The target is a 4a-hydroxytetrahydrobiopterin dehydratase from Parachlamydia acanthamoebae, or possibly one domain of it, with the sequence: MDSQKGIKDLAQNDLSERAVVFQPLSKDQINHLILELGPNWSIDTTFTHIEKQLSFSNYMEGVDLVNWLARQAEEHNHHPDIYLGYKKMTLLLTTHNISALSLADFILAAKIEKYLSEHFN

The starting design is a 92-residue minibinder with the sequence: SEEIRKRKERIKALYREVIGDKSKSVSAVGINLYQLFEKEADSEELLERFERVARKLLKIGDRIIKKAVNYGRASAEEALEVLEKAIEEAEQ

Folding the sequences together gives this model.
């Protein structure tokens, strides 16, 4: 992982390739990755998940994001928790089977940020 | 202004220290506040409050976390209010 390249480089990683991307991260690794991800994501006090809250100008924007996320989740076998409300959404990323954060969570977060920049500028 | 820029750099340094805490809970609060600071700290009042909260987290962070009520993410104002209340309770 290259801390100097930022969010674009994380988004380019392929989630489907290696078991190593699903291993638990250390606290220092998580600190570095979340700061590289930028001011868009928060972390819980046990360092087990990261969270983003979104608002939309209309309800269908949220539905479109849900559909895109679902396709990403099925393609890469890595599923975010998605809570869609009225023109709002909460995304929770964690690696469910280890109850911890892995590189896969941060790669998916970076891909989400790329999607948002391309569709909601 | 140059004074505001220097103040922001001092506050960033304080939050980097908070983030480096051994406690995951203190680190997480530090990360979340640092990100709100970067995003929303655009007034003298907010700068002062962020700085004050950072200094308290460095001194008594583990006590503050025990008093903080965990609820959904919101604005810098809302986060600061939660932490400021927790600080008051921790110092009693």
């Amino acid at each position: 992982m290259d801390s100097q390249k930022g969010i674009k480089d994380l988004a380019q990683n392929d989630l489907s390739e290696r078991a190593v991307v699903f291993q638990p991260l250390s606290k220092d690794q998580i600190n570095h990755l979340i700061l590289e991800l930028g001011p868009n994501w928060s972390i819980d006090t046990t360092f087990t998940h990261i969270e983003k809250q979104l608002s939309f100008s209309n309800y269908m924007e949220g539905v479109d994001l849900v559909n895109w996320l679902a396709r990403q989740a099925e393609e890469h076998n890595h599923h975010p928790d998605i809570y869609l409300g009225y023109k709002k959404m909460t995304l929770l990323l964690t690696t469910h089977n280890i109850s911890a954060l892995s590189l896969a969570d941060f790669i998916l977060a970076a891909k989400i940020e790329k999607y948002l920049s391309e569709h909601f500028n | 202004s140059e004074e505001i820029r220097k103040r922001k750099e001092r506050i960033k340094a304080l939050y980097r220290e908070v983030i480096g805490d051994k406690s995951k809970s203190v680190s997480a609060v530090g990360i979340n506040l640092y990100q709100l600071f970067e995003k929303e700290a655009d007034s003298e009042e907010l700068l002062e409050r962020f700085e004050r909260v950072a200094r308290k987290l460095l001194k008594i962070g583990d006590r503050i976390i025990k008093k903080a009520v965990n609820y959904g993410r919101a604005s810098a104002e809302e986060a600061l209010e939660v932490l400021e209340k927790a600080i008051e309770e921790a110092e009693q």

The site on the target comprises a helix bearing Lys27, Asn31, Ile34 and Leu35, a loop running from Gly38 to Phe47, and neighbouring strands that include Glu51, Gln53, Leu54, Ser55 and Lys88. All structures here are computed, and each reported change in binding expresses how a predictive model rates the variant's interface, with nothing measured.

The starting binder meets this site mainly through its second helix. Binder Lys24, Ser27 and Ala28 gather around target Phe47, binder Ile31 rests on target Ile34 and Ile43, and binder Tyr34 lies against target Leu35. Binder Asn32 and Gln35 hydrogen bond to the backbone of the target loop. Target Lys27 bonds to binder Ser27 and to the backbone of binder Ile19 and Asp21, while Arg73, in a binder loop, touches target Glu51. Each candidate carries one substitution in the binder and is compared with the parent sequence, the best design up to that point.

Arg73His is predicted to be harmless. The arginine leans on target Glu51, whereas the shorter histidine finds no lasting partner. Elsewhere, a backbone hydrogen bond to target Lys27 passes from binder Asp21 to Lys22. The contact with Glu51 seems to contribute little in this pose, but the substitution offers no gain and the parent sequence is unchanged.

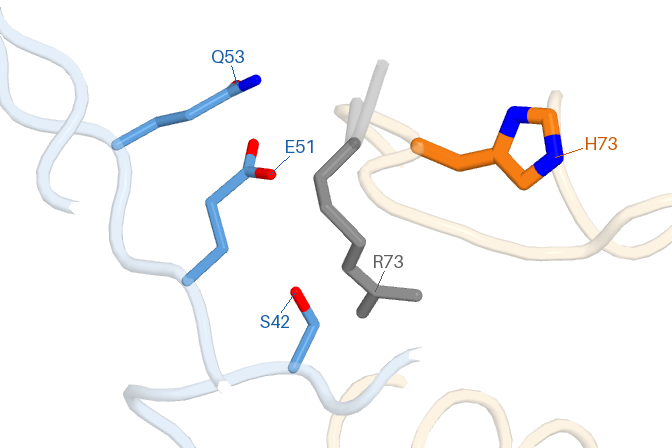
Arg73His near target Ser42, Glu51 and Gln53, with the old side chain in gray, the new one in orange and the target's residues in blue. Throughout, dashed lines are the polar contacts of just the one model drawn; the text follows the consensus of the predictions, so the two can differ.

Gln35Asn, in the second helix, is predicted to be tolerated. Glutamine hydrogen bonds to the backbone of target Gly38 and Trp41 and lies against Pro39. Asparagine offers the same amide on a side chain one carbon shorter, keeping the Trp41 bond and the Pro39 contact while giving up Gly38. That bond appears dispensable, and with no net benefit the parent sequence keeps its glutamine.

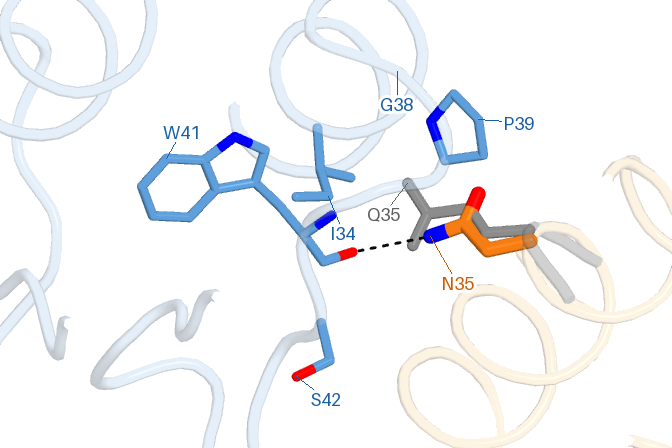
Gln35Asn beside target Gly38, Pro39 and Trp41.

The charge reversal Lys24Glu is predicted to be helpful. Both side chains lie against target Lys27 and Phe47 near the start of the second helix. Glutamate removes a positive charge from beside the target lysine and supplies a negative one, a plausible source of the gain even though no salt bridge appears. The surroundings also adjust: binder Lys22 takes over from Asp21 in bonding to target Lys27, binder Lys39 reaches target Pro39, and binder Arg73 gains a hydrogen bond to target Gln53. This candidate becomes the parent sequence.

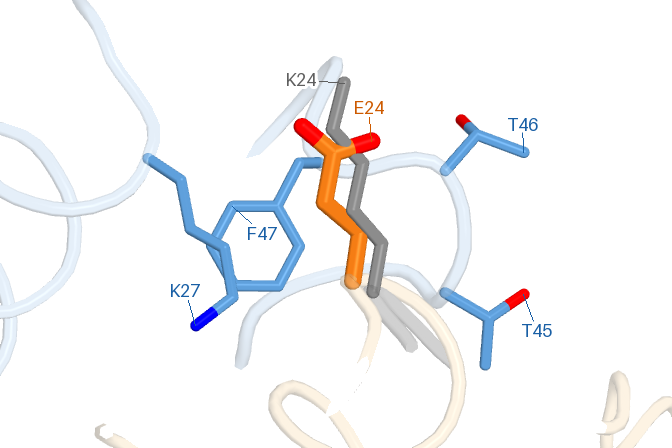
Lys24Glu with target Lys27, Thr45, Thr46 and Phe47.

Lys22Ala, in the loop between the first two helices, is predicted to be severely damaging. Residue 22 bonds to target Lys27 through its backbone, and alanine preserves that bond, so the local contacts do not explain the result. The visible change is at binder Arg73, which loses the hydrogen bonds it makes in the parent sequence to target Gln53, Ser55 and the Leu54 backbone, and forms a salt bridge with target Glu51 instead. The substitution may alter how the whole binder sits. Lys22 is retained.

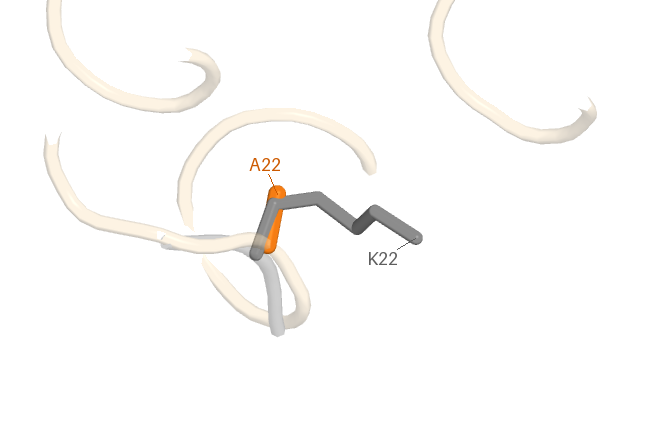
Lys22Ala, with no target residue close enough to be drawn.

Gln35Asn, now made alongside Glu24, is predicted to be advantageous. As before, asparagine keeps the Pro39 contact and the Trp41 backbone bond on the target and drops the bond to Gly38. This time, binder Arg73 also sheds a close approach between its positive charge and that of target Lys88. Relief of that repulsion could account for the benefit, and the contrast with the earlier attempt suggests that a substitution's value depends on its background. Asn35 enters the parent sequence.

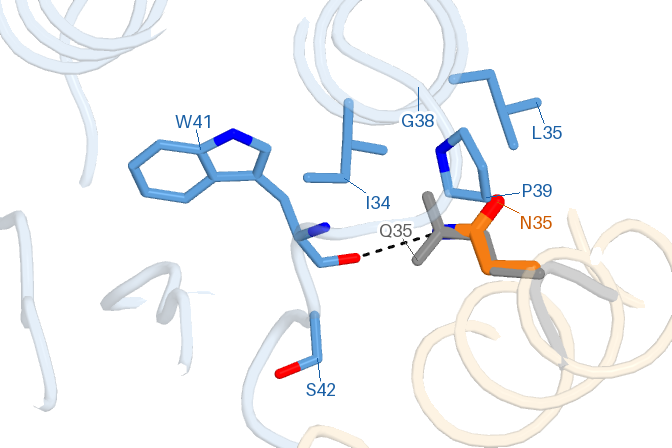
Gln35Asn in the Glu24 background, with target Ile34, Leu35, Gly38, Pro39, Trp41 and Ser42.

For Gly72Pro, the predicted effect is harmful. The loop glycine only grazes target Gln53, and proline makes no stable contact, while the adjacent binder Arg73 picks up packing and a salt bridge with target Glu51. Glycine can adopt backbone angles that the proline ring forbids, so the loop may be forced into a less suitable shape. The candidate is set aside.

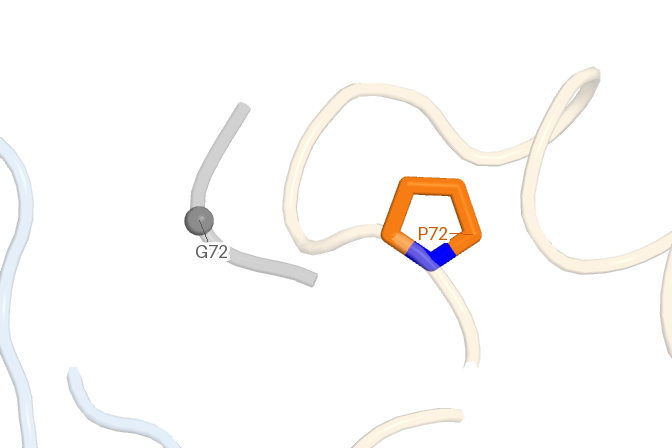
Gly72Pro, with the old binder laid onto the new pose and no target residue near enough to show.

Ile31Asp is predicted to be highly damaging. In the parent sequence, this isoleucine projects from the middle of the second helix into a hydrophobic patch formed by target Ile34, Ile43 and Phe47. With aspartate, the model cannot place the binder with confidence. Burying a carboxylate there would probably strip it of water without offering a compensating partner, while also forfeiting the nonpolar packing. Ile31 stays.

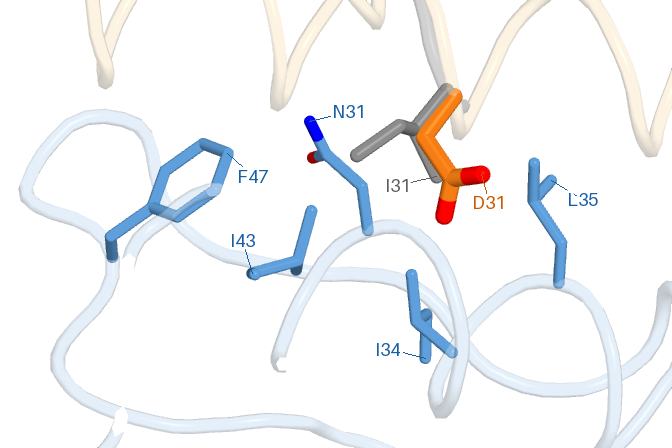
Ile31Asp laid onto the earlier design's pose, among target Asn31, Ile34, Leu35, Ile43 and Phe47.

At the end of the first helix, Gly20Lys is predicted to be helpful. Glycine brushes target Lys27 and Asn31, and lysine brushes only Lys27, so no new contact accounts for the gain. Lysine favors helical structure more than glycine does and might steady the segment next to binder Ile19, although this remains an inference. Lys20 is carried forward in the parent sequence.

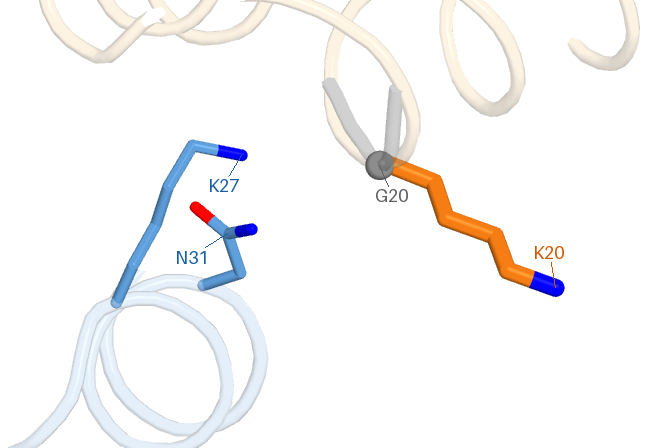
Gly20Lys near target Lys27 and Asn31.

Leu57Met, in the third helix, is predicted to be harmful. Neither residue has a persistent contact with the target, yet binder Arg73 loses its hydrogen bonds to target Gln53, Leu54 and Ser55. Replacing branched leucine with the more flexible methionine may disturb the binder's internal packing, with consequences at the interface. The parent sequence keeps Leu57.

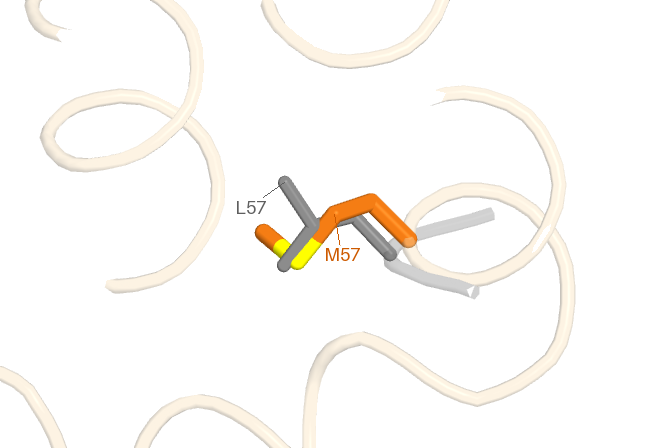
Leu57Met, which has no target residue within drawing distance.

Removing a hydroxyl with Ser25Ala is predicted to be damaging. Serine and alanine alike make only glancing contact with target Thr45 from the second helix, which leaves the result locally unexplained. Binder Arg73 again loses its bonds to the target strand from Gln53 to Ser55, suggesting that this arrangement is sensitive to small changes elsewhere. Ser25 is kept.

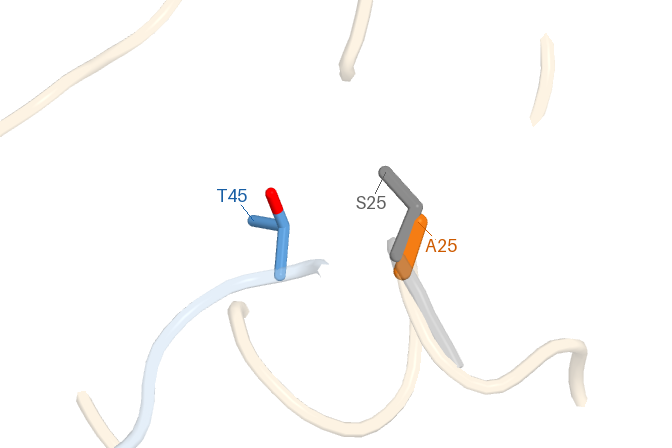
Ser25Ala beside target Thr45.

Ala28Gln is predicted to be severely harmful. The alanine methyl group fits against target Thr45 and Phe47, where the second helix comes close to the target loop. The glutamine variant yields no reliable binding pose. A long polar side chain probably has no room here and would hold the helix away from its other partners, so Ala28 remains.

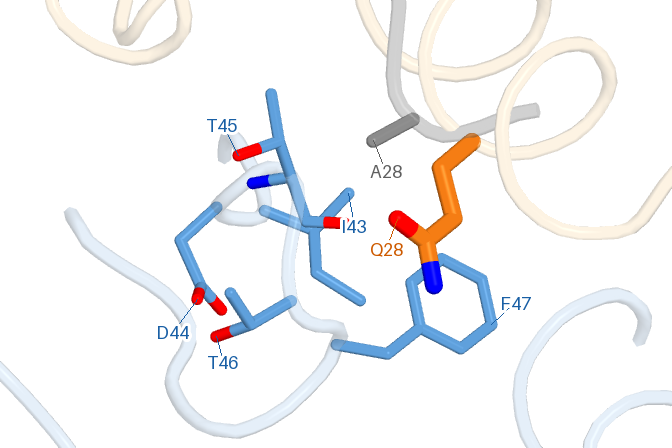
Ala28Gln against the target loop from Ile43 to Phe47.

Gly72Pro, repeated in the parent sequence that now includes Lys20, is again predicted to be harmful. Proline exchanges the glycine's faint contact with target Gln53 for packing against target Ser42, and binder Ser25 gains a hydrogen bond to the backbone of target Thr45. However, binder Arg73 loses its bonds to target Gln53, Leu54 and Ser55. In both backgrounds proline changes the contacts of the neighbouring arginine, consistent with a loop that needs the freedom of glycine. The substitution is not adopted.

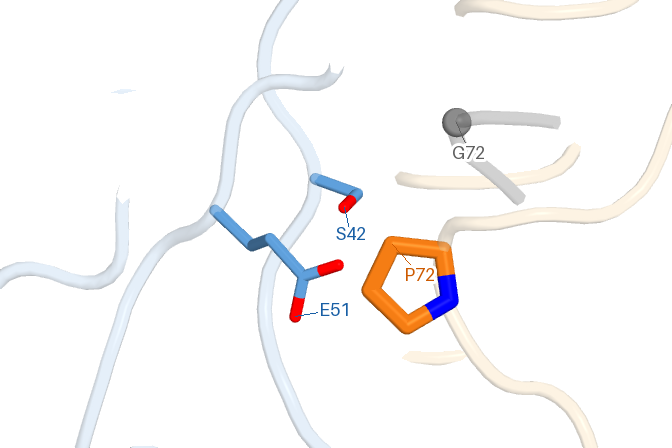
Gly72Pro near target Ser42 and Glu51, with the old binder laid onto the new pose.

The reversion Asn35Gln is predicted to be damaging. Both amides lie against target Pro39, but the longer glutamine bonds to the backbone of target Ile34 and Gly38 in place of Trp41. The shorter side chain appears to suit the loop better in designs carrying Glu24, even though glutamine reaches additional partners. Asn35 holds its place.

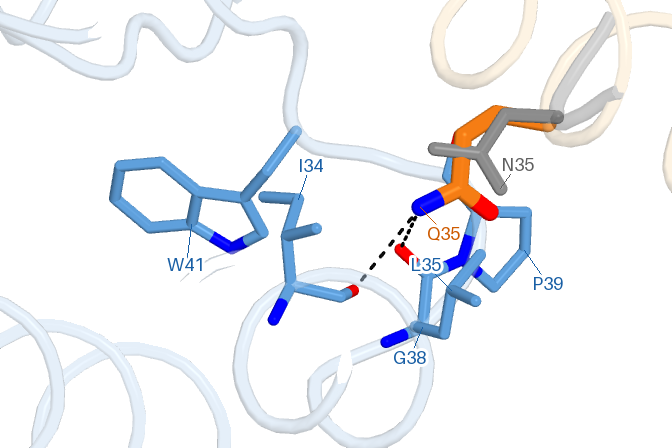
Asn35Gln with target Ile34, Leu35, Gly38, Pro39 and Trp41.

Arg52Glu, a charge reversal in the third helix, is predicted to be tolerated. Neither side chain engages the target in any lasting way. The lack of an effect suggests that the benefit of Lys24Glu arises from its location, since simply making the binder more negative does not reproduce it. The parent sequence is unchanged.

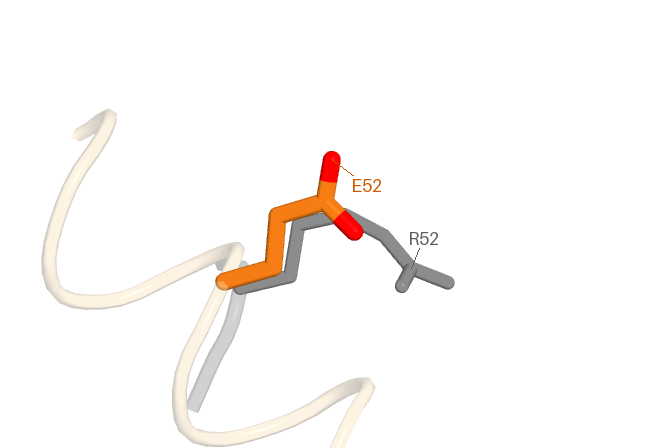
Arg52Glu, with no target residue close enough to appear.

Arg73Leu is predicted to be highly damaging. In the parent sequence, the arginine hydrogen bonds to target Gln53, Ser55 and the Leu54 backbone, and packs against Gln53 and Lys88. Leucine has neither the reach nor the hydrogen bond donors of arginine, and it makes no stable contact. The earlier tolerance of histidine is compatible with this result, because the arginine then merely touched target Glu51 and had no such network to lose. Arg73 is retained.

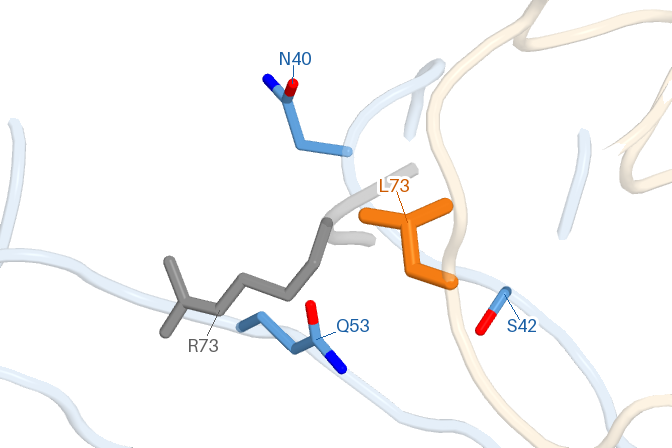
Arg73Leu near target Asn40, Ser42 and Gln53, with the old binder laid onto the new pose.

Asn32Glu, in the second helix, is predicted to be severely damaging. Asparagine rests on target Ser42 and hydrogen bonds to the backbone of target Ile43, whereas the glutamate variant cannot be positioned with confidence. Glutamate is longer, negatively charged and normally unable to donate a side-chain hydrogen bond, any of which could spoil a close fit to the loop backbone. The parent sequence keeps Asn32.

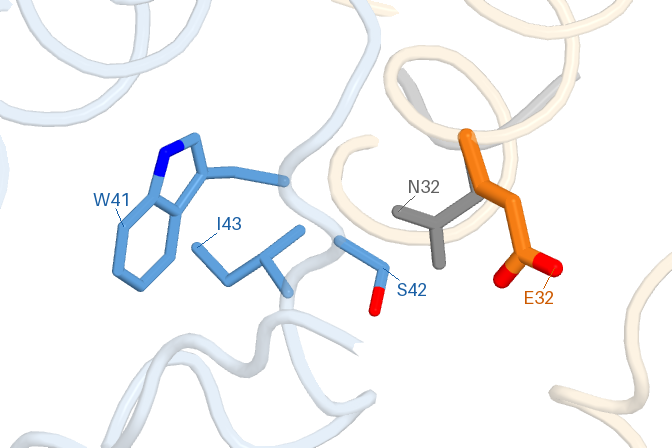
Asn32Glu laid onto the earlier design's pose, beside target Trp41, Ser42 and Ile43.

For Arg73Ala, the prediction is strongly harmful. Alanine keeps none of the arginine's contacts with target Gln53, Leu54, Ser55 and Lys88. Since a small replacement fares as poorly as leucine, the likelier cause in both cases is the loss of the arginine's interactions, rather than crowding by the new side chain. This candidate is also set aside.

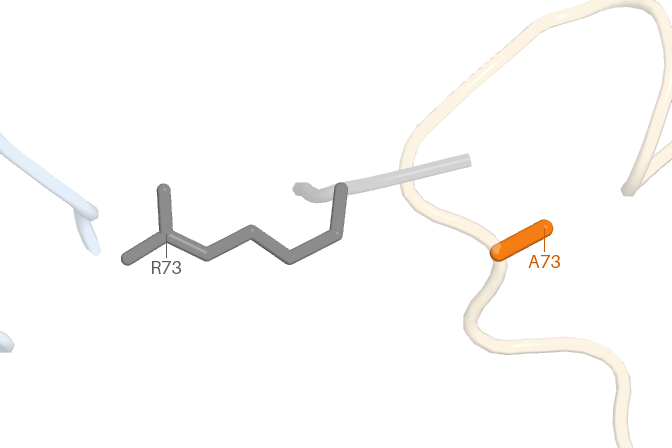
Arg73Ala, with the old binder laid onto the new pose and no target residue close enough to draw.

The best design overall combines Gly20Lys, Lys24Glu and Gln35Asn. It is predicted to bind far better than the starting design, and its interface is modelled with confidence. Its sequence is: SEEIRKRKERIKALYREVIKDKSESVSAVGINLYNLFEKEADSEELLERFERVARKLLKIGDRIIKKAVNYGRASAEEALEVLEKAIEEAEQ

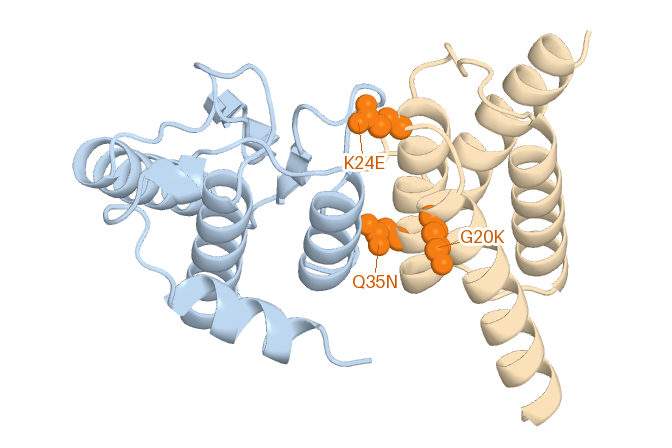
The whole final complex, with the target in pale blue, the binder in pale orange and the side chains that differ from the start as orange spheres.

Against this target, the predictions favor a binder helix that presents hydrophobic Ile31 to target Ile34, Ile43 and Phe47, and small Ala28 to target Thr45 and Phe47. Short amides at binder positions 32 and 35 suit the exposed backbone of target Ile43 and Trp41. Beside target Lys27, glutamate is preferred to lysine at binder position 24. Binder Ile19, Ser27, Tyr34 and Lys39 add further contacts, although their requirements are untested. At the edge of the site, the predictions favor Arg73, preceded by flexible Gly72, where it can hydrogen bond to the target strand from Gln53 to Ser55.

The same predictions argue against a charge at binder position 31, a bulky side chain at 28, glutamate at 32, proline at 72, and nonpolar replacements for Arg73 once its network has formed. They also favor lysine over glycine at binder position 20, and keeping Lys22, Ser25 and Leu57, whose side chains scarcely meet the target but whose substitution is accompanied by loss of the arginine's hydrogen bonds.